The target was a DUF6894 domain-containing protein from Methylobacterium: MPQRYFFRLVHAETVIEDPTGVVADDLDQALVEALAAIAELRTEGELPGDAGDWQLEIKDEAGILLSTLHLD

The starting binder was an antibody Fv: VH: EVQLVQSGAEVKKPGESLRISCKGSGYTSNYHYITWVRQMPGKGLEWMGRIYLKNLKTNYSPSFQGHVTISADKSISTAYLQWSSLKASDTAMYYCARGNIWSPAIFEYWGQGTLVTVSS VL: DIQMTQSPSSLSASVGDRVTITCRASQSIRDYVNWYQQKPGKAPKLLIYAADRLQSGVPSRFSGSGSGTDFTLTISSLQPEDFATYYCQQGFRRRPVTFGQGTKVEIK

Computed backbone of the complex, before any changes:
Amino acid sequence: MPQRYFFRLVHAETVIEDPTGVVADDLDQALVEALAAIAELRTEGELPGDAGDWQLEIKDEAGILLSTLHLD
Amino acid sequence: EVQLVQSGAEVKKPGESLRISCKGSGYTSNYHYITWVRQMPGKGLEWMGRIYLKNLKTNYSPSFQGHVTISADKSISTAYLQWSSLKASDTAMYYCARGNIWSPAIFEYWGQGTLVTVSS
Amino acid sequence: DIQMTQSPSSLSASVGDRVTITCRASQSIRDYVNWYQQKPGKAPKLLIYAADRLQSGVPSRFSGSGSGTDFTLTISSLQPEDFATYYCQQGFRRRPVTFGQGTKVEIK
């Protein structure tokens, strides 16, 4: 069943919320979308390069944390 | 609260240079975009391009690439739109708007607009 | 570039009418569509984002729908303050942004 997943970038005290999210069939597809979004952000120079301290959080519409990816 | 305040109206002649500004306030980080939008008299909205305040990287509409310069001074939270040589067809209202890195094109906050008039 | 074709270009309606404005993208943009209201001499105001999400402070008589290429803005019961020009806008990822040409909603 498709649902909306929300992404959140976290580094120390800095939090960058995605108010829009993506619609995906399941969490596995949402993870694919998250990785594509991160790759795009890095290609555009929108994150500090290889800081490694950034985390990507994936939440559902209710705000429940579903997954966390450590970015390098 | 986020606010975008633009510089005042301008009356110019063809061939003159111009820089207009968009000063932001009410936010705590540079992880966001400022976008410029043109509206010619009686016409619709046209996206010109954007600048990311964190690293000052710009992206231009193909229609405006090479015709305008978008820049910023992040120490004073101000974005700029600049022409080296104005044309009569540059007569328009120019808005700035704010987007974030996840949704660069969701324009929740807009400046009040800057009217630019270019006439002989 | 992704073109947005908005329909109609203008319409006349009475207070209380249901108003429907449509927008078609030249290629799939999933749900990356936003809707704005603009009154004469004012900056645009965001109404709907992500095709169907209502912006904070916007009356619930405004709604959006659609996915892929076909999108709709609906005003369920038109009010006097809703007479304005409405724009759809695609914001697909980091592609160049485009607006529809606008729909002027006028009092009948």

Residues are numbered sequentially along each chain; H: and L: mark the antibody's heavy and light chains, and unprefixed residues belong to the target. All structures and binding outcomes were computed predictions, and none was measured.

The site combined a hydrophobic patch with an acidic rim. H:Trp102 of CDR-H3 lay between strand residues, including Phe7 and Leu9, and helix residues Ala37 and Ile38. CDR-H2 met the Glu44–Glu46 segment, while light-chain arginines paired with Glu33, Glu40, Glu46 and Glu61. Each mutant was compared with its parent, the best design up to that point.

Model output for H:K54R/H:S103Q/H:I106L/L:R53Y indicated improved binding, and this mutant became the parent. L:Arg53 had paired with Glu61 but sat close to Arg4; the tyrosine hydrogen-bonded to both and packed against Arg4, plausibly relieving charge repulsion. H:Gln103 reached Thr20 with a hydrogen bond, H:Leu106 rested on Pro19, and H:Arg54 only grazed Pro48. The individual contributions were not separable.

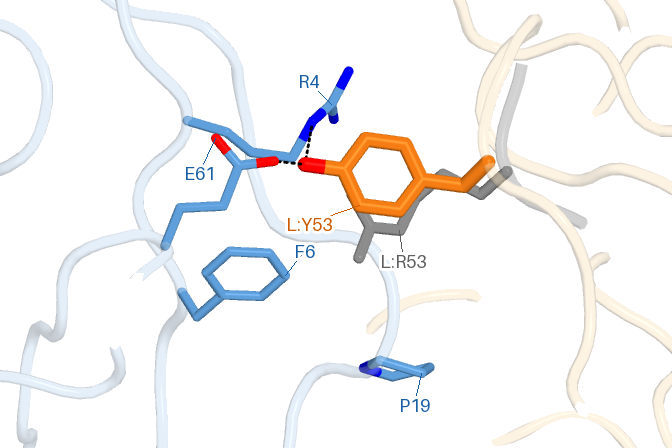
L:R53Y is shown with Arg4, Phe6, Pro19 and Glu61, with the old side chain gray, the new one orange and target residues blue. Dashes in these pictures mark polar contacts in a single prediction; a bond that most other predictions lack is treated as absent in the text.

The mutant H:N55S was classified as affinity-neutral in the prediction and was not retained. In CDR-H2, the shorter serine lost the asparagine's hydrogen bond to the Gly45 backbone, while H:Arg54 settled against Pro48, perhaps compensating.

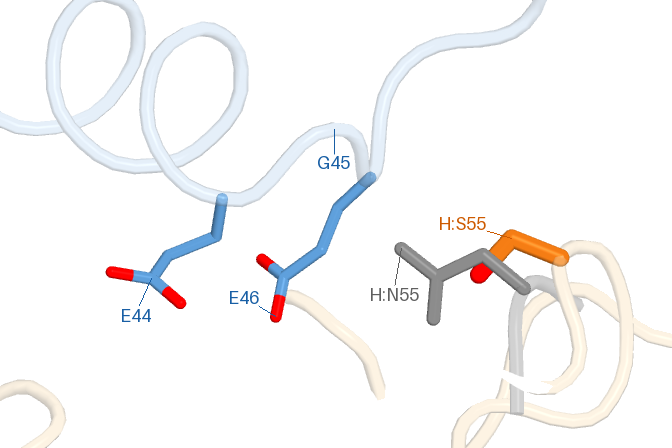
H:N55S is shown with Glu44, Gly45 and Glu46.

With H:Y33T/L:D31Y, predicted binding went up, and both changes were kept. In CDR-L1, L:Asp31 had formed a salt bridge with Arg4; the larger tyrosine instead covered Pro2, Val23 and Asp25 and hydrogen-bonded to Asp25. In CDR-H1, threonine gave up the hold of H:Tyr33 on Glu46, but H:Arg54 now packed against that glutamate and bonded to the Gly45 backbone. Broader light-chain packing, the rearranged CDR-H2 contacts, or both may have accounted for the gain.

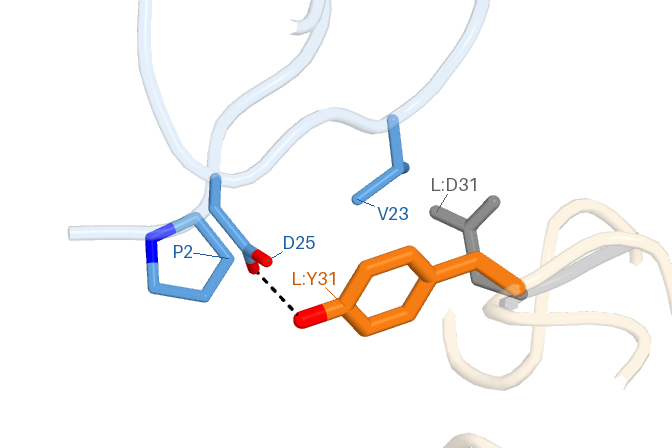
L:D31Y is shown with Pro2, Val23 and Asp25, the old binder overlaid on the new pose.

The predicted consequence of H:N55S in this new parent was strengthened binding, and it was carried forward. The asparagine had bonded to the Glu44 and Gly45 backbones. Serine kept the Glu44 bond, packed on Gly45 and engaged Glu46 through both side chain and backbone, although H:Lys57 lost its salt bridge to Glu44. Because the same change had been neutral earlier, its value apparently depended on the surrounding residues.

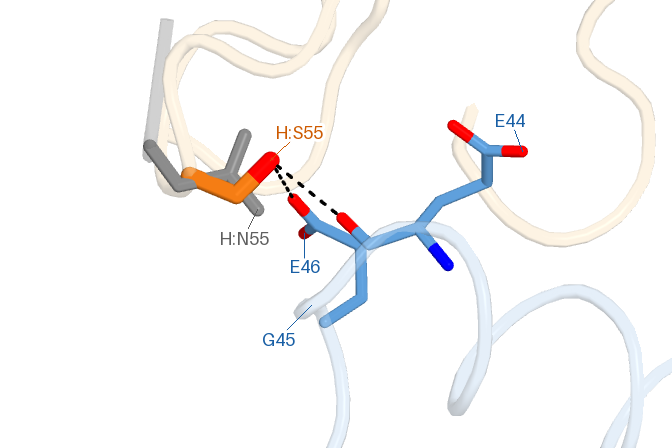
H:N55S is shown with Glu44, Gly45 and Glu46.

The sequence containing H:R54P/H:N100D was predicted to bind more loosely and was discarded. Proline could not reproduce the arginine's salt bridge with Glu46 or its bond to the Gly45 backbone, and neighboring H:Ser55 also lost contacts. In CDR-H3, H:Asp100 placed a negative charge beside Asp18, where the asparagine had been neutral. Either change could have been unfavorable on this acidic surface.

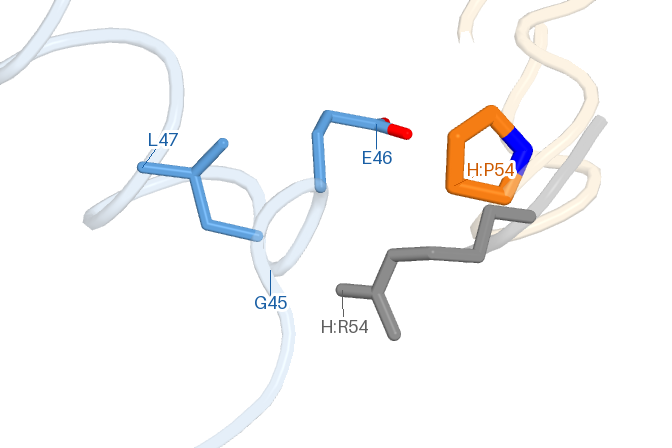
H:R54P is shown with Gly45, Glu46 and Leu47.

Modeling suggested that, upon H:S55R/L:Y31N, the binder lost much of its affinity, so the parent stood. H:Arg55 still touched Gly45 but made none of the serine's hydrogen bonds, suggesting that a long side chain fitted this loop poorly despite its complementary charge. L:Asn31 merely brushed Val23, giving up the tyrosine's contacts with Pro2 and Asp25.

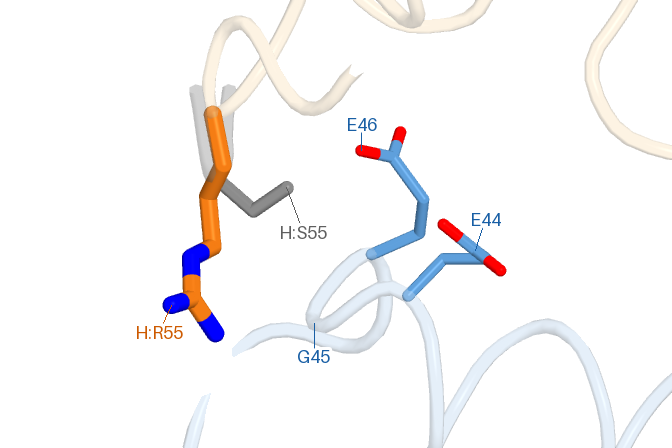
H:S55R is shown with Glu44, Gly45 and Glu46.

For H:T33Y/H:Y52F/H:Q103S/L:Y53R, the model indicated impaired binding, and the mutant was dropped. The pose shifted. H:Tyr33 regained Glu46, but H:Phe52 lacked the tyrosine's packing on Glu44, and H:Arg54 and H:Ser55 lost backbone hydrogen bonds to the target. H:Ser103 traded the glutamine's bonds to Asp18 and Gly21 for one to Thr20, and L:Arg53 brought positive charge back beside Arg4. Restoring starting contacts evidently did not offset these losses.

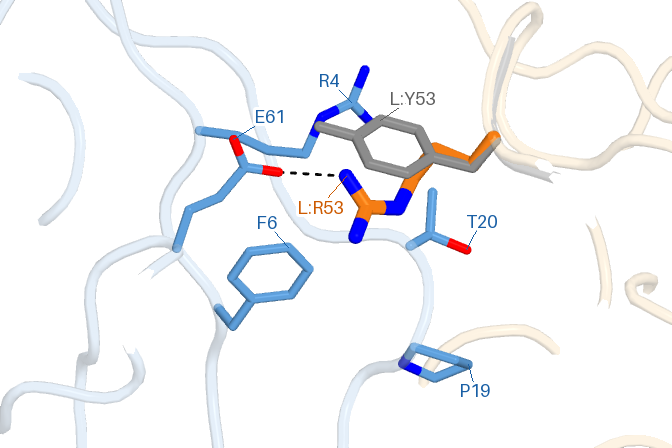
L:Y53R is shown with Arg4, Phe6, Pro19, Thr20 and Glu61, the old binder overlaid on the new pose.

The mutant H:I101R/L:Y31Q/L:Y53R was classified as strongly affinity-reducing in the prediction and was rejected. H:Arg101 formed a salt bridge with Glu46 but abandoned the isoleucine's hydrophobic contact with Leu41. L:Gln31 only skimmed the surface that the tyrosine had covered, and L:Arg53 again paired with Glu61 at the cost of approaching Arg4. The new ion pairs seemed a poor exchange for the lost packing.

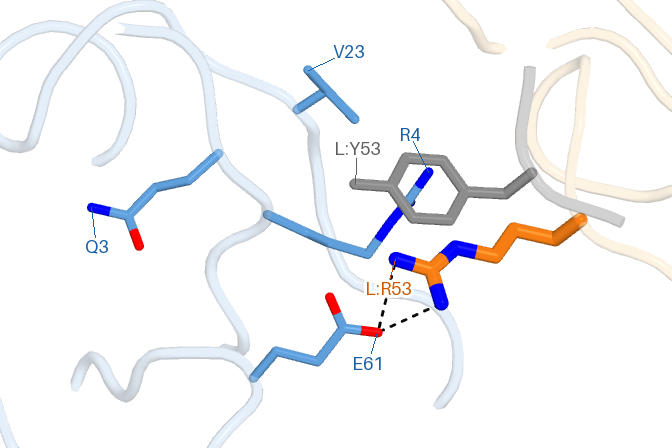
L:Y53R is shown with Gln3, Arg4, Val23 and Glu61.

With H:Y31L/H:K57N/H:W102V/L:Y31L, predicted binding went down, and the parent was kept. Valine retained Phe7, Ile16 and Asp18, but lost the tryptophan's reach to Arg8, Leu9, Glu17 and Ala37 and its bond to the Ile16 backbone, probably leaving the patch underfilled. L:Leu31 kept Val23 but could not bond to Asp25. In the shifted pose, H:Leu31 found Pro48 and Trp54 and H:Asn57 bonded to Glu44 and Glu46, without making up the deficit.

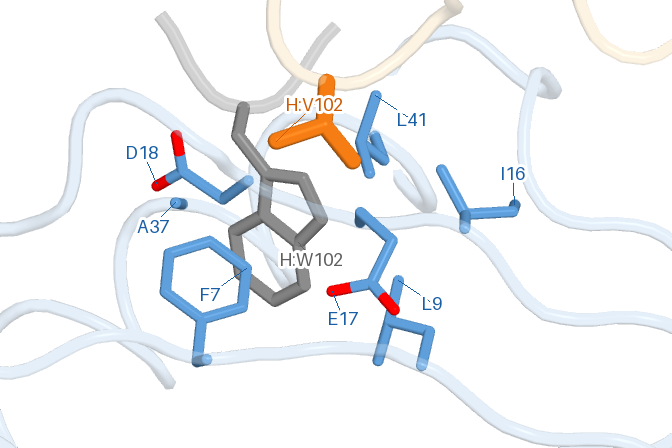
H:W102V is shown with Phe7, Leu9, Ile16, Glu17, Asp18, Ala37 and Leu41.

The computed consequence of H:Y31G/H:K57Q/H:P104L/L:R93S was weakened binding, and none of these changes was kept. In CDR-L3, L:Arg93 had lain along Ala36 and Ala37 and paired with Glu40; serine was too short to reach the helix, though L:Arg94 took up the salt bridge. H:Gly31 removed packing on Thr14 and Ile16, and H:Gln57 lost the lysine's bond to the Thr43 backbone. H:Leu104, like the proline, scarcely reached Glu40.

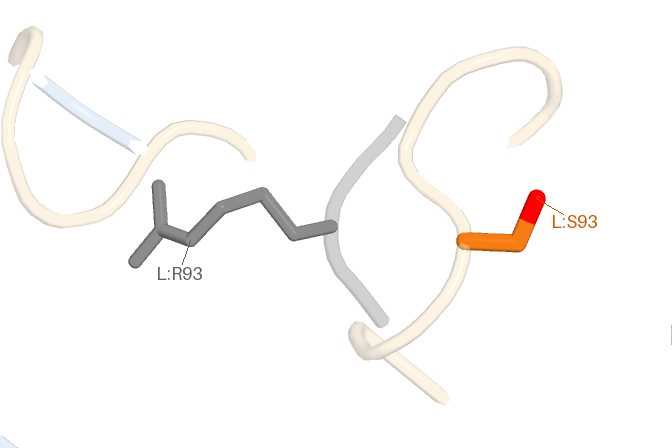
L:R93S is shown with the old binder overlaid on the new pose and no target residue near enough to draw.

The sequence containing H:L53M/L:V33L was predicted to bind more tightly and became the parent. Neither position, in CDR-H2 and CDR-L1 respectively, made steady target contact before or after. Elsewhere, H:Trp102 extended to Ala34 and Leu56 and H:Gln103 to Val22, while L:Tyr53 lost its bond to Glu61. An indirect effect on loop positioning was possible, but the contacts did not establish a cause.

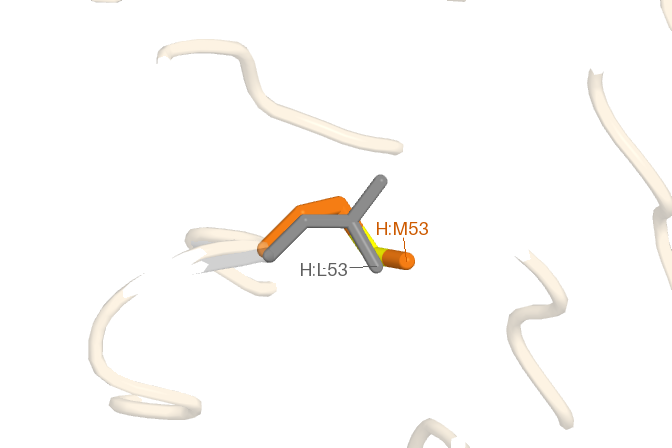
H:L53M is shown with no target residue near enough to draw.

Modeling suggested that, upon L:Y32E, the binder lost affinity, and the change was rejected. This CDR-L1 tyrosine had packed on Val22 and Glu33 and hydrogen-bonded to Glu33. Glutamate kept only a marginal contact with Val22, lacking the ring and presumably being repelled by Glu33. H:Trp102 and L:Tyr31 also lost some packing, so the effect appeared to spread beyond the changed residue.

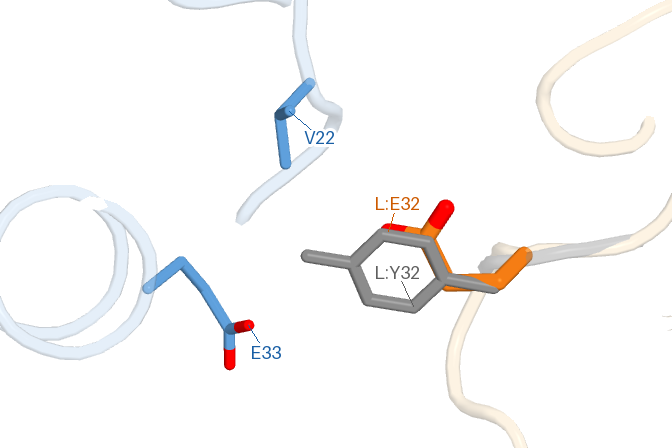
L:Y32E is shown with Val22 and Glu33.

Model output for H:Y31K/H:Y52S indicated essentially unaltered binding, leaving the parent in place. H:Lys31 packed on Val15 and Ile16, much as the tyrosine had on Thr14 and Ile16. H:Ser52 replaced ring packing on Glu44 and Glu46 with a hydrogen bond to Glu46. H:Arg50 and H:Arg54 gained salt bridges while several CDR-H2 hydrogen bonds disappeared, and these effects may have canceled.

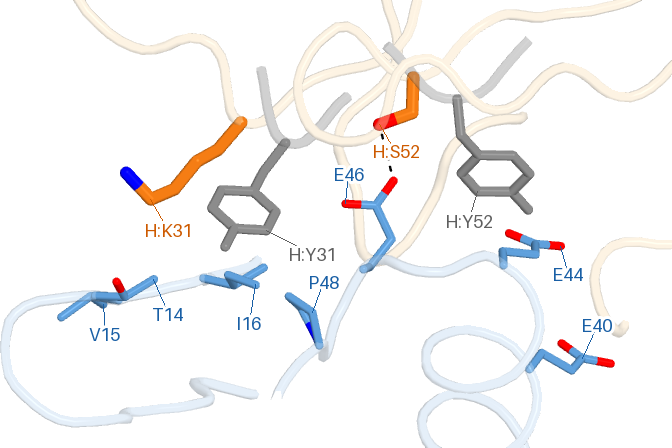
H:Y31K/H:Y52S is shown with Thr14, Val15, Ile16, Glu40, Glu44, Glu46 and Pro48.

The mutant H:Y52R/L:Y32K/L:Y53W was classified as strongly affinity-reducing in the prediction and was discarded. H:Arg52 formed salt bridges with Glu40 and Glu44, and L:Lys32 formed one with Glu33. However, the lysine lost the tyrosine's packing on Val22 and Glu33, L:Trp53 left Val23 for Glu61, and H:Lys57 and H:Asn59 lost hydrogen bonds. The contacts did not fully explain so large a drop, but charge complementarity was evidently insufficient.

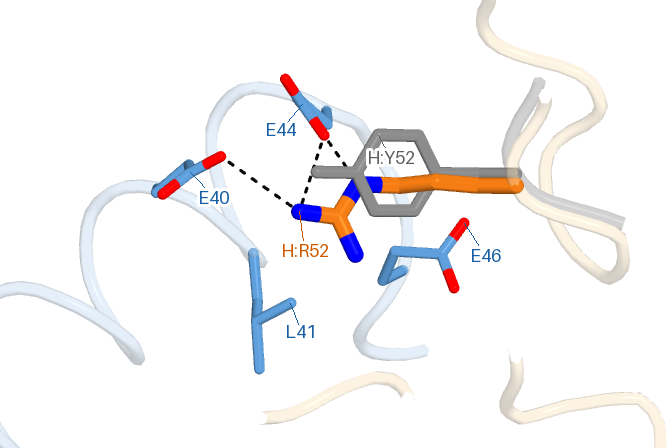
H:Y52R is shown with Glu40, Leu41, Glu44 and Glu46.

With H:Y52F/H:Q103P/L:Y53R/L:F92H, predicted binding fell sharply, and the parent stood. H:Pro103 could not supply the glutamine's hydrogen bonds to Asp18 and the Gly21 backbone. As in the earlier mutant carrying H:Phe52, packing on Glu44 was lost and H:Ser55 released Glu44 and Gly45. L:Arg53 once more sat near Arg4, while position L:92 made no steady contact with either side chain.

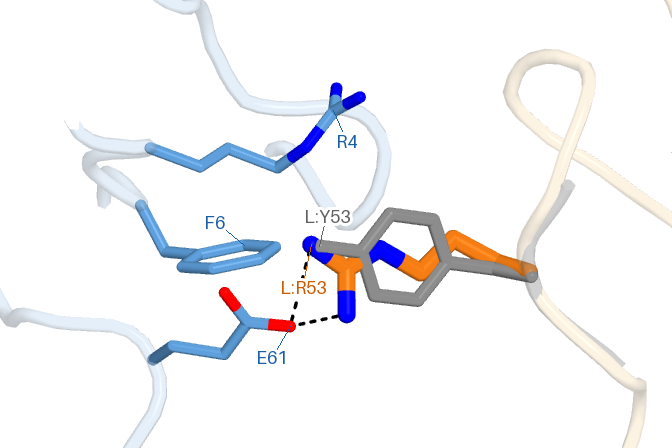
L:Y53R is shown with Arg4, Phe6 and Glu61, the old binder overlaid on the new pose.

The predicted consequence of H:G99A/H:I101V/L:D52S was strengthened binding, and the changes were kept. H:Val101 retained Leu41 but shed the isoleucine's contacts with Ile16 and Glu46, and neither H:99 nor L:52 made steady contact before or after. The contacts therefore did not explain the gain, although alanine may have stiffened CDR-H3.

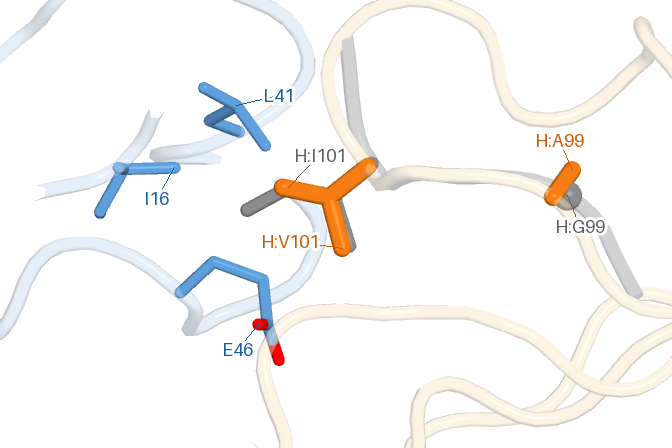
H:I101V/H:G99A is shown with Ile16, Leu41 and Glu46.

This mutant was the best design overall, with a confidently modeled interface and far better predicted binding than the start. It carried H:Y33T/H:L53M/H:K54R/H:N55S/H:G99A/H:I101V/H:S103Q/H:I106L and L:D31Y/L:V33L/L:D52S/L:R53Y.

Its sequence was: VH: EVQLVQSGAEVKKPGESLRISCKGSGYTSNYHTITWVRQMPGKGLEWMGRIYMRSLKTNYSPSFQGHVTISADKSISTAYLQWSSLKASDTAMYYCARANVWQPALFEYWGQGTLVTVSS VL: DIQMTQSPSSLSASVGDRVTITCRASQSIRYYLNWYQQKPGKAPKLLIYAASYLQSGVPSRFSGSGSGTDFTLTISSLQPEDFATYYCQQGFRRRPVTFGQGTKVEIK

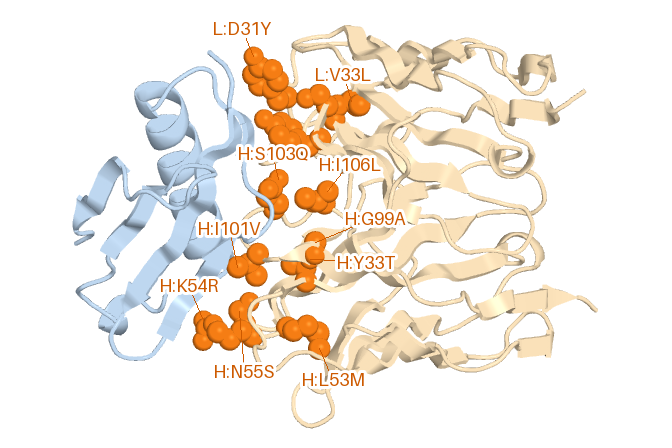
The final complex is shown with the target pale blue, the binder pale orange and side chains differing from the start as orange spheres.

Overall, the predictions favored a large aromatic at H:102 to fill the patch between strand and helix, with a small aliphatic residue at H:101 against Leu41 and a glutamine at H:103 bonding to Asp18 and Gly21. They favored tyrosines at L:31, L:32 and L:53, whose rings covered Val22, Val23 and Arg4 and, at the first two positions, added hydrogen bonds to Asp25 and Glu33. The acidic rim was best met by a compact hydrogen-bonding serine at H:55 and arginines at H:54 and L:93, whereas H:31 and H:52 tolerated some substitution. Only the H:55 and L:32 preferences were tested by single changes; the rest were inferred from combinations and modeled contacts. The predictions argued against acidic residues facing Asp18 or Glu33, arginine beside Arg4, prolines in place of hydrogen-bonding residues, and trading close packing for additional salt bridges.